The binder covered a mostly helical surface of a TusA family sulfurtransferase from Bacillota, where a short loop and exposed hydrophobic side chains lay between charged edges. All structures and effects on binding described here were computational predictions, with no experimental measurement behind them.

Target sequence: MREIDARGLSCPEPVMQVNMALKAFPGEELKILVSEAHSYHNVEDLLKDKKIAYEGKELEEHYEIIARP

Starting minibinder: SLEELAKEIFEEIVEEFGDFRDLVEPDFYDNFIDIFKFELRQMVRRGMSREKLLELRRKIRRIVEERYGDGDLSEEEVRELKREVLREAFRMQ

This is the structural model for those sequences.
Amino acid sequence: MREIDARGLSCPEPVMQVNMALKAFPGEELKILVSEAHSYHNVEDLLKDKKIAYEGKELEEHYEIIARP
Amino acid sequence: SLEELAKEIFEEIVEEFGDFRDLVEPDFYDNFIDIFKFELRQMVRRGMSREKLLELRRKIRRIVEERYGDGDLSEEEVRELKREVLREAFRMQ
């Protein structure tokens, strides 16, 4: 599992980093961390657009998404 | 159609940044293109108005013209220009 820590980054960096990771590590599970709700939703939309299964959850200080390509 | 307008905007971006004065890393350029295409697809899927897409096109042209008019851009400045274009597209959501 690859960890993509995009906490503290503003749009468009979280989505750019996730897409880069999907290309660099095809088929590997990704653990994605973002600070803001809009980043979380944008990453969800990217994964949905690519037909990638994922589970997301809101934690106390950030959001986590586990993507399973 | 809205899809046709989105395709025109995408093609304009490819031409502007494919022929832009600098070559950034191929991976960064490909990533920029992928994400911009993704966002346009989302706008079409959501039924965003034709007027909003035309507004996006106008804003992108302004961003490019303002940065291009400053003379030669460094590689980092071109990366930031591409980030600014993406930021504007996401702001239209």
């Amino acid at each position: 599992m690859r960890e993509i820590d995009a906490r503290g980054l503003s749009c468009p960096e979280p989505v750019m980093q996730v897409n880069m990771a999907l290309k660099a590590f095809p088929g590997e599970e990704l653990k994605i961390l973002v600070s803001e709700a809009h980043s979380y939703h944008n990453v969800e939309d990217l994964l949905k657009d690519k037909k990638i299964a994922y589970e997301g959850k809101e934690l106390e200080e950030h959001y986590e998404i586990i993507a399973r390509p | 159609s809205l899809e046709e307008l989105a395709k025109e905007i995408f093609e304009e971006i490819v031409e502007e940044f494919g022929d832009f004065r600098d070559l950034v890393e191929p991976d960064f350029y490909d990533n920029f293109i992928d994400i911009f295409k993704f966002e346009l697809r989302q706008m079409v899927r959501r039924g965003m108005s034709r007027e909003k897409l035309l507004e996006l096109r106008r804003k992108i042209r302004r961003i490019v013209e303002e940065r291009y008019g400053d003379g030669d851009l460094s590689e980092e400045e071109v990366r930031e220009l591409k980030r600014e274009v993406l930021r504007e597209a996401f702001r239209m959501q």

The binder's second helix ran across target V15, M16, N19 and M20, reaching K23 on one side and D45, L46 and D49 on the other. Its fourth helix met target C11, P12 and E13. Mutations below always refer to the binder.

The first design combined D30S, R83Y and F90V. In the second helix, D30 had grazed target K23; in the fourth, R83 had lain against target P12 and paired with E13, while F90 covered target C11, P12, V15 and N42. The result was a predicted loss. S30 hydrogen-bonded to K23, but Y83 could not form the salt bridge and V90 reached only C11, which probably outweighed that new bond.

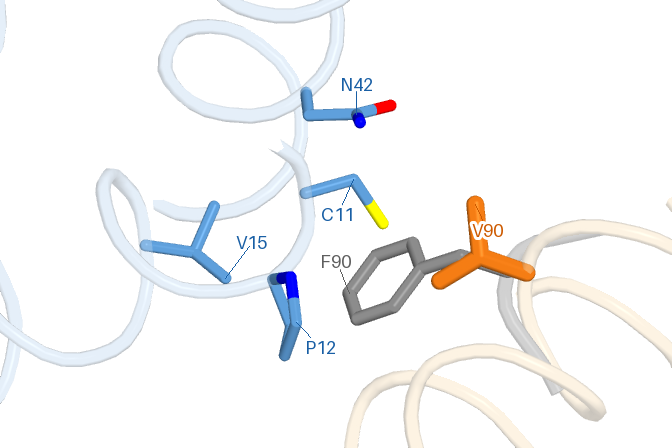
F90V beside target C11, P12, V15 and N42, with the old side chain gray, the new one orange and target residues blue. Dashes in these pictures mark polar contacts in a single prediction; only those that persist from model to model count as bonds in the text.

Returning to the starting binder, the next design made I35M, Q42N and R87V. I35 had rested on target V15, N19 and L46, Q42 had skimmed target D45 and D49, and R87 had hydrogen-bonded to the target backbone at C11. It was predicted to bind far worse. No reliable complex emerged, so the cause was uncertain, although valine cannot supply arginine's side-chain hydrogen bond.

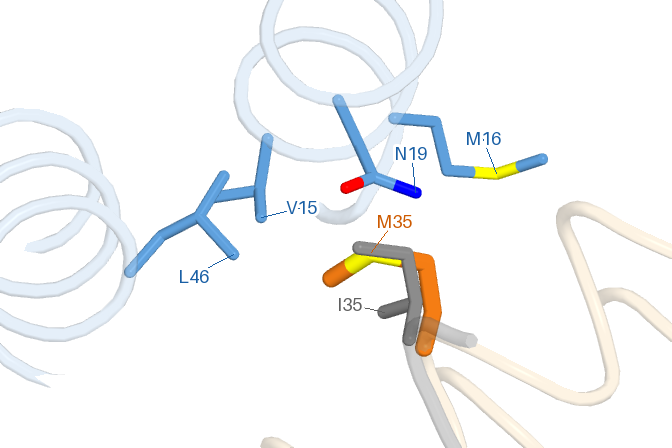
I35M with target V15, M16, N19 and L46.

Q42R was then paired with R61V, replacing the glutamine near the target's acidic edge and a third-helix arginine with no steady target contact. Predicted binding was essentially unchanged. R42 formed a salt bridge with target D45 and a hydrogen bond with target N42, while V61 made no lasting contact. These contacts did not explain the lack of improvement.

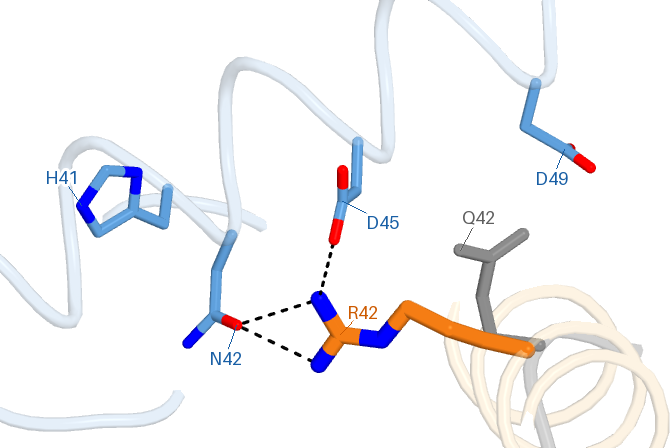
Q42R with target H41, N42, D45 and D49.

Another design joined Q42R to F90M, changing the same lightly engaged glutamine and the ring over target C11, P12, V15 and N42. This gave a predicted gain and became the best design so far. R42 again engaged target D45 and N42, and M90 kept the contacts with C11, P12 and V15. Flexible methionine may have suited that patch, although it was never tested without R42.

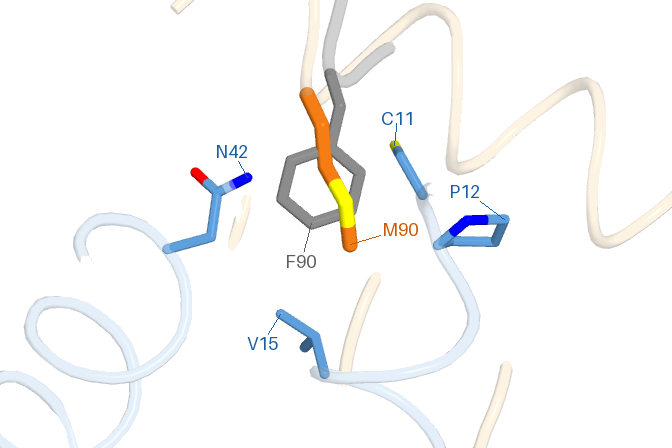
F90M with target C11, P12, V15 and N42.

On this new background came F28Y, N31D and L86F. F28 had touched target M16, L86 had touched target P12 and M16, and N31 had hydrogen-bonded to target N19 and the M16 backbone. A large predicted loss followed, with no dependable binding arrangement. Aspartate lacks asparagine's hydrogen-bond donor, and the larger side chains may also have crowded M16.

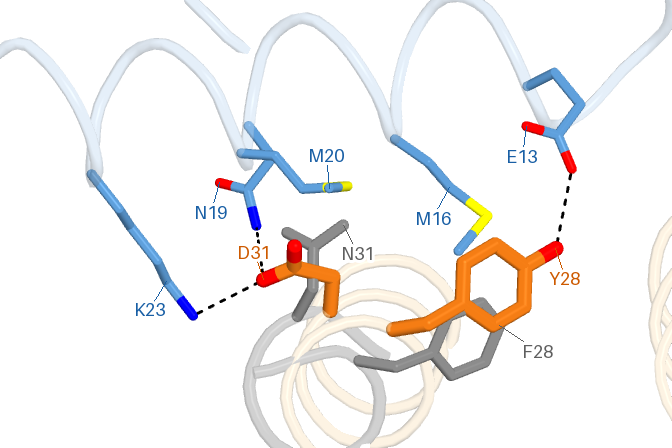
N31D and F28Y with target E13, M16, N19, M20 and K23.

I35Y, R83H and M90R altered the isoleucine on target V15, M16 and N19, the arginine paired with target E13, and the methionine over target C11, P12 and V15. The design was predicted to bind much worse and could not be placed with confidence. A bulky ring and a new charge on the hydrophobic patch were plausible causes.

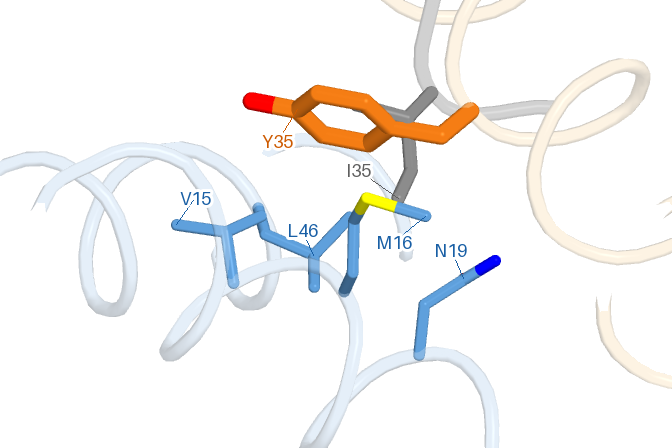
I35Y with target V15, M16, N19 and L46.

Next came F38L, R46K and R83Y. The second helix's F38 had spanned target D45, L46 and D49, while binder R46 and R83 had formed salt bridges with target D45 and E13, respectively. The predicted loss was large. L38 no longer reached D45, K46 had no steady partner, and Y83 merely lay against P12, E13 and M16. Weaker charge pairing at both ends of the site probably contributed.

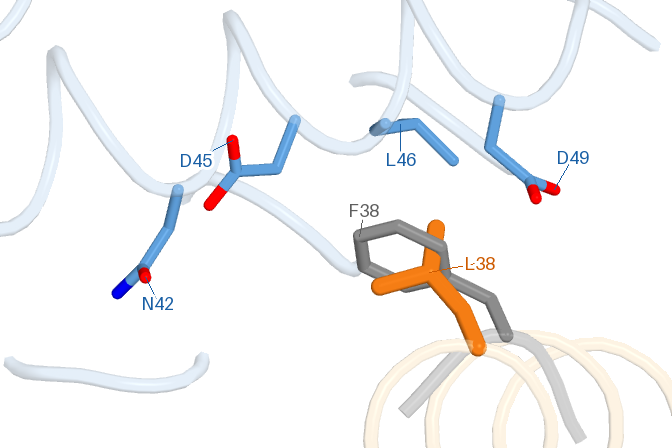
F38L with target N42, D45, L46 and D49.

I35T and R41V replaced the isoleucine over target V15, M16 and N19 and a second-helix arginine paired with target D49. This design, too, was predicted to bind far worse. T35 hydrogen-bonded to N19 but gave up the hydrophobic contacts, and V41 lost D49. The new polar bond apparently could not compensate.

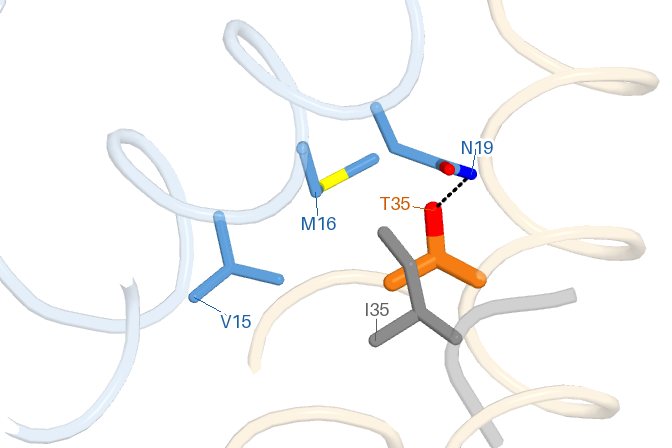
I35T with target V15, M16 and N19.

The following design carried D30H, R41V and R45E. D30 had only brushed target K23, whereas binder R41 and R45 had both paired with target D49. It showed a large predicted loss and yielded no trustworthy complex. Removing both positive charges and putting a negative one near D49 may have turned attraction into repulsion.

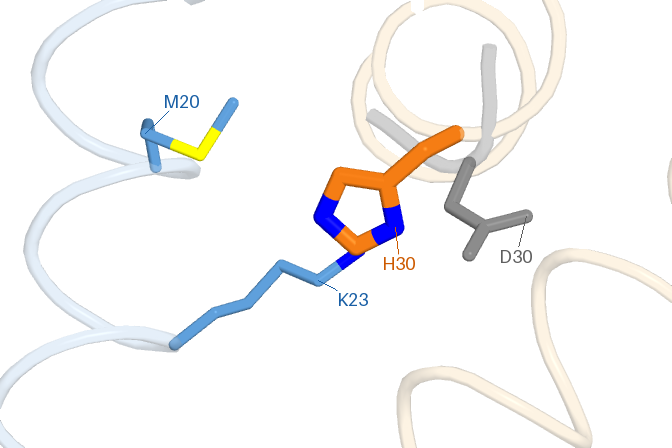
D30H laid onto the earlier design's pose, with target M20 and K23.

D27E lengthened a second-helix residue resting on target M20, and R91A shortened a fourth-helix residue with no steady target contact. Predicted binding stayed about level, so neither was kept. E27 still touched M20 and A91 remained unengaged, consistent with a largely unaltered interface.

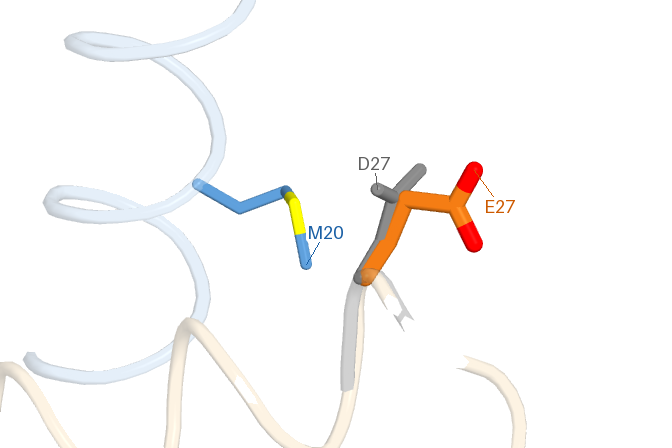
D27E with target M20.

R41N and R87K changed the arginine paired with target D49 and the one that lay over target C11 and P12, bonding to the C11 backbone. The outcome was a predicted loss. N41 had no steady partner, and K87 touched C11 without the hydrogen bond. Keeping a positive charge at position 87 was thus not enough to preserve arginine's contacts.

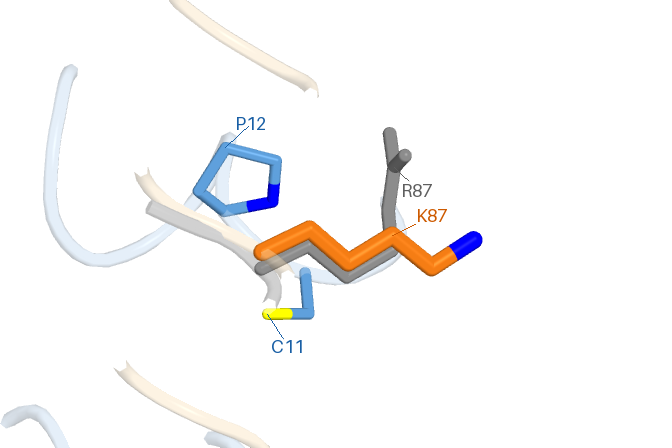
R87K with target C11 and P12.

D27E, at the contact with target M20, returned alongside K82F and M92I, at fourth-helix positions without steady target contacts. The combination was predicted to bind better and became the best design so far. E27 still touched M20, while F82 and I92 stayed off the interface. The contacts did not account for the gain; an effect on the binder's own packing was possible.

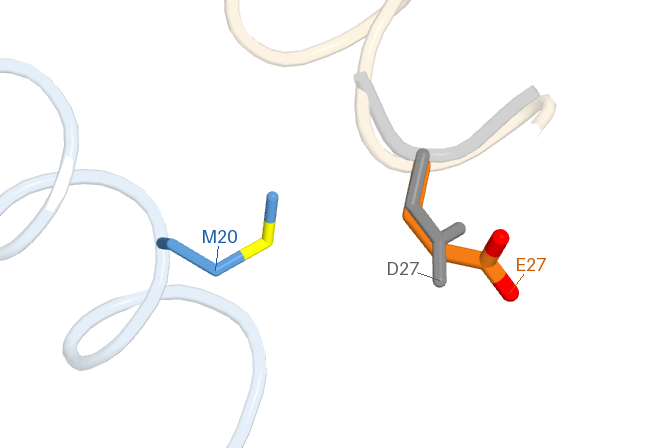
D27E with target M20.

From there, D34Q, R41H and R83Y replaced residues that had formed salt bridges with target K23, D49 and E13, respectively. A large predicted loss resulted. Q34 hydrogen-bonded to target N19, H41 had no steady contact, and Y83 lay on target P12, E13 and M16. None restored its charge pair, suggesting that these pairs mattered collectively.

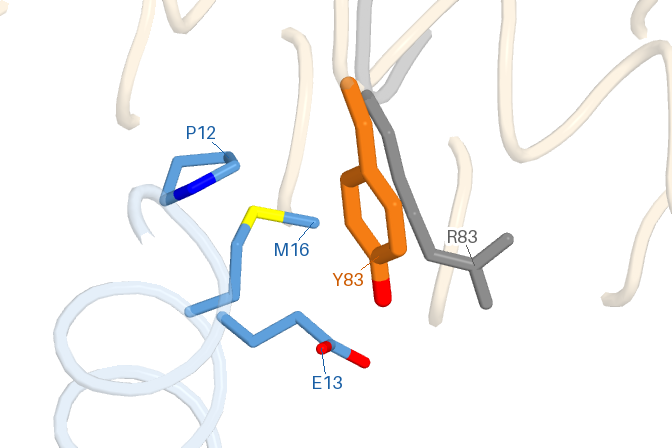
R83Y with target P12, E13 and M16.

D34R and R42H changed the aspartate paired with target K23 and the arginine engaging target N42 and D45. The design was predicted to bind far worse, and its position on the target was unresolved. R34 would probably repel K23, while the shorter, mostly neutral histidine would be a poor partner for D45.

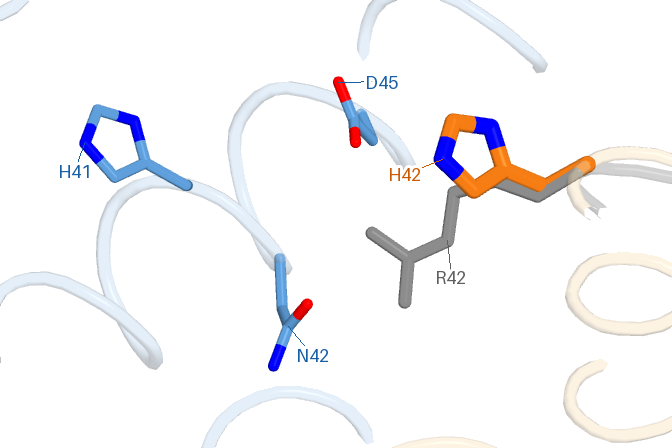
R42H laid onto the earlier design's pose, with target H41, N42 and D45.

F28M and N31V replaced the ring on target M16 and the asparagine that now hydrogen-bonded to target N19 and the backbone of M16 and M20. The predicted loss was again large. M28 touched M20 instead, and V31 contacted target M16, N19, M20 and K23 without hydrogen bonds. Nonpolar contact seemed a poor substitute for the amide.

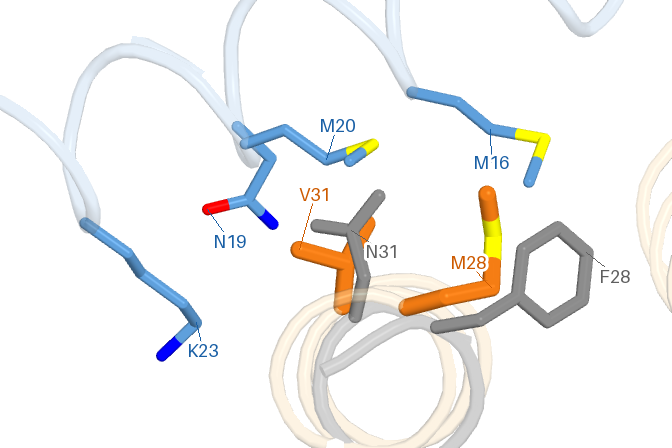
N31V and F28M with target M16, N19, M20 and K23.

N31L changed the same hydrogen-bonding asparagine, together with R83I at the salt bridge to target E13. Predicted binding was much worse. L31 lay on target M16, N19 and M20, and I83 on target P12 and M16. Both kept nearby packing but lost their polar bonds, the likely source of the loss.

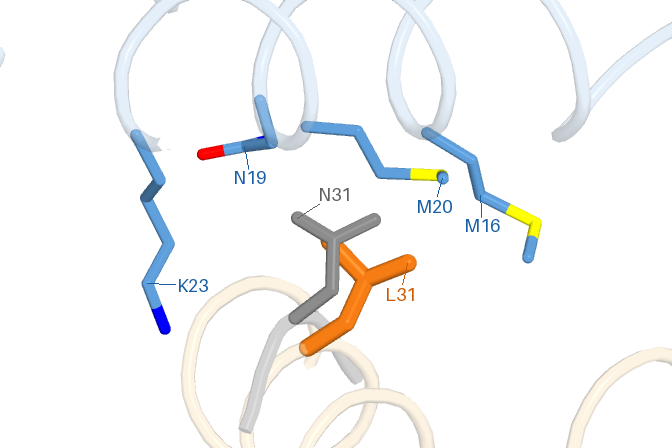
N31L with target M16, N19, M20 and K23.

Another design combined E3R, F28A and I35V. E3, in the first helix, had no steady target contact; F28 had touched target M16, and I35 target V15, M16 and N19. It produced a predicted gain and became the best design so far. R3 remained unengaged, A28 only grazed target M20, and V35 retained V15 and N19. Smaller side chains may have let the helix settle more comfortably, but no single mutation could be credited.

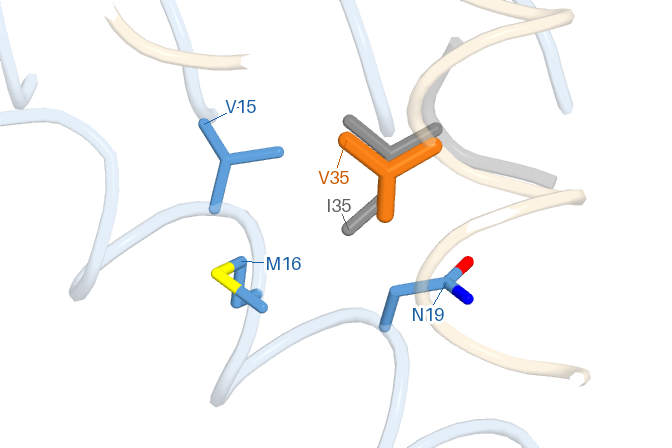
I35V with target V15, M16 and N19.

E15R, D30Q and I63V were added to that design. Binder E15 and I63, in the first and third helices, had no steady target contacts, and D30 had skimmed target K23. There was no clear predicted change, and the mutations were dropped. Q30 likewise only brushed K23 and the others stayed unengaged, which probably explained the indifference.

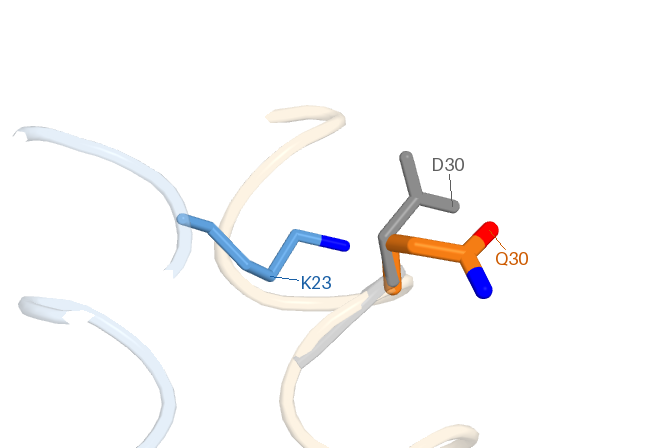
D30Q with target K23.

The best design overall carried E3R, D27E, F28A, I35V, Q42R, K82F, F90M and M92I. It was predicted to bind far better than the starting binder, with a confidently modelled interface.

Final sequence: SLRELAKEIFEEIVEEFGDFRDLVEPEAYDNFIDVFKFELRRMVRRGMSREKLLELRRKIRRIVEERYGDGDLSEEEVRELFREVLREAMRIQ

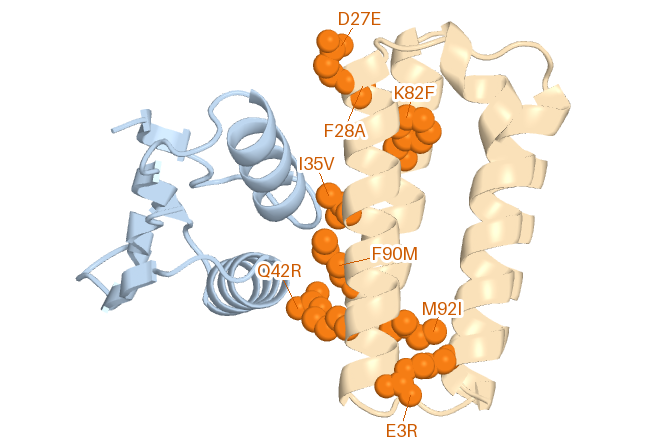
The final complex, with the target pale blue, the binder pale orange and side chains that differ from the start shown as orange spheres.

Because mutations came in groups, the lessons for individual positions remained inferences. In the center, the predictions favored binder N31, whose amide bonded to target N19 and the nearby backbone, and a compact, branched hydrophobic residue at binder position 35 against target V15. The ring at position 28 was dispensable in the final combination. Around target P12, they favored binder L86, a long nonpolar residue such as M90, and R87 reaching the C11 backbone, while binder F38 covered target L46.

At the edges, the predictions favored complementary charges: binder D34 for target K23, R83 for E13, R41 and R45 for D49, and R42 and R46 for D45. They argued against removing or reversing those charges, replacing the amide at binder position 31, or putting a long, bulky or polar side chain at binder position 35.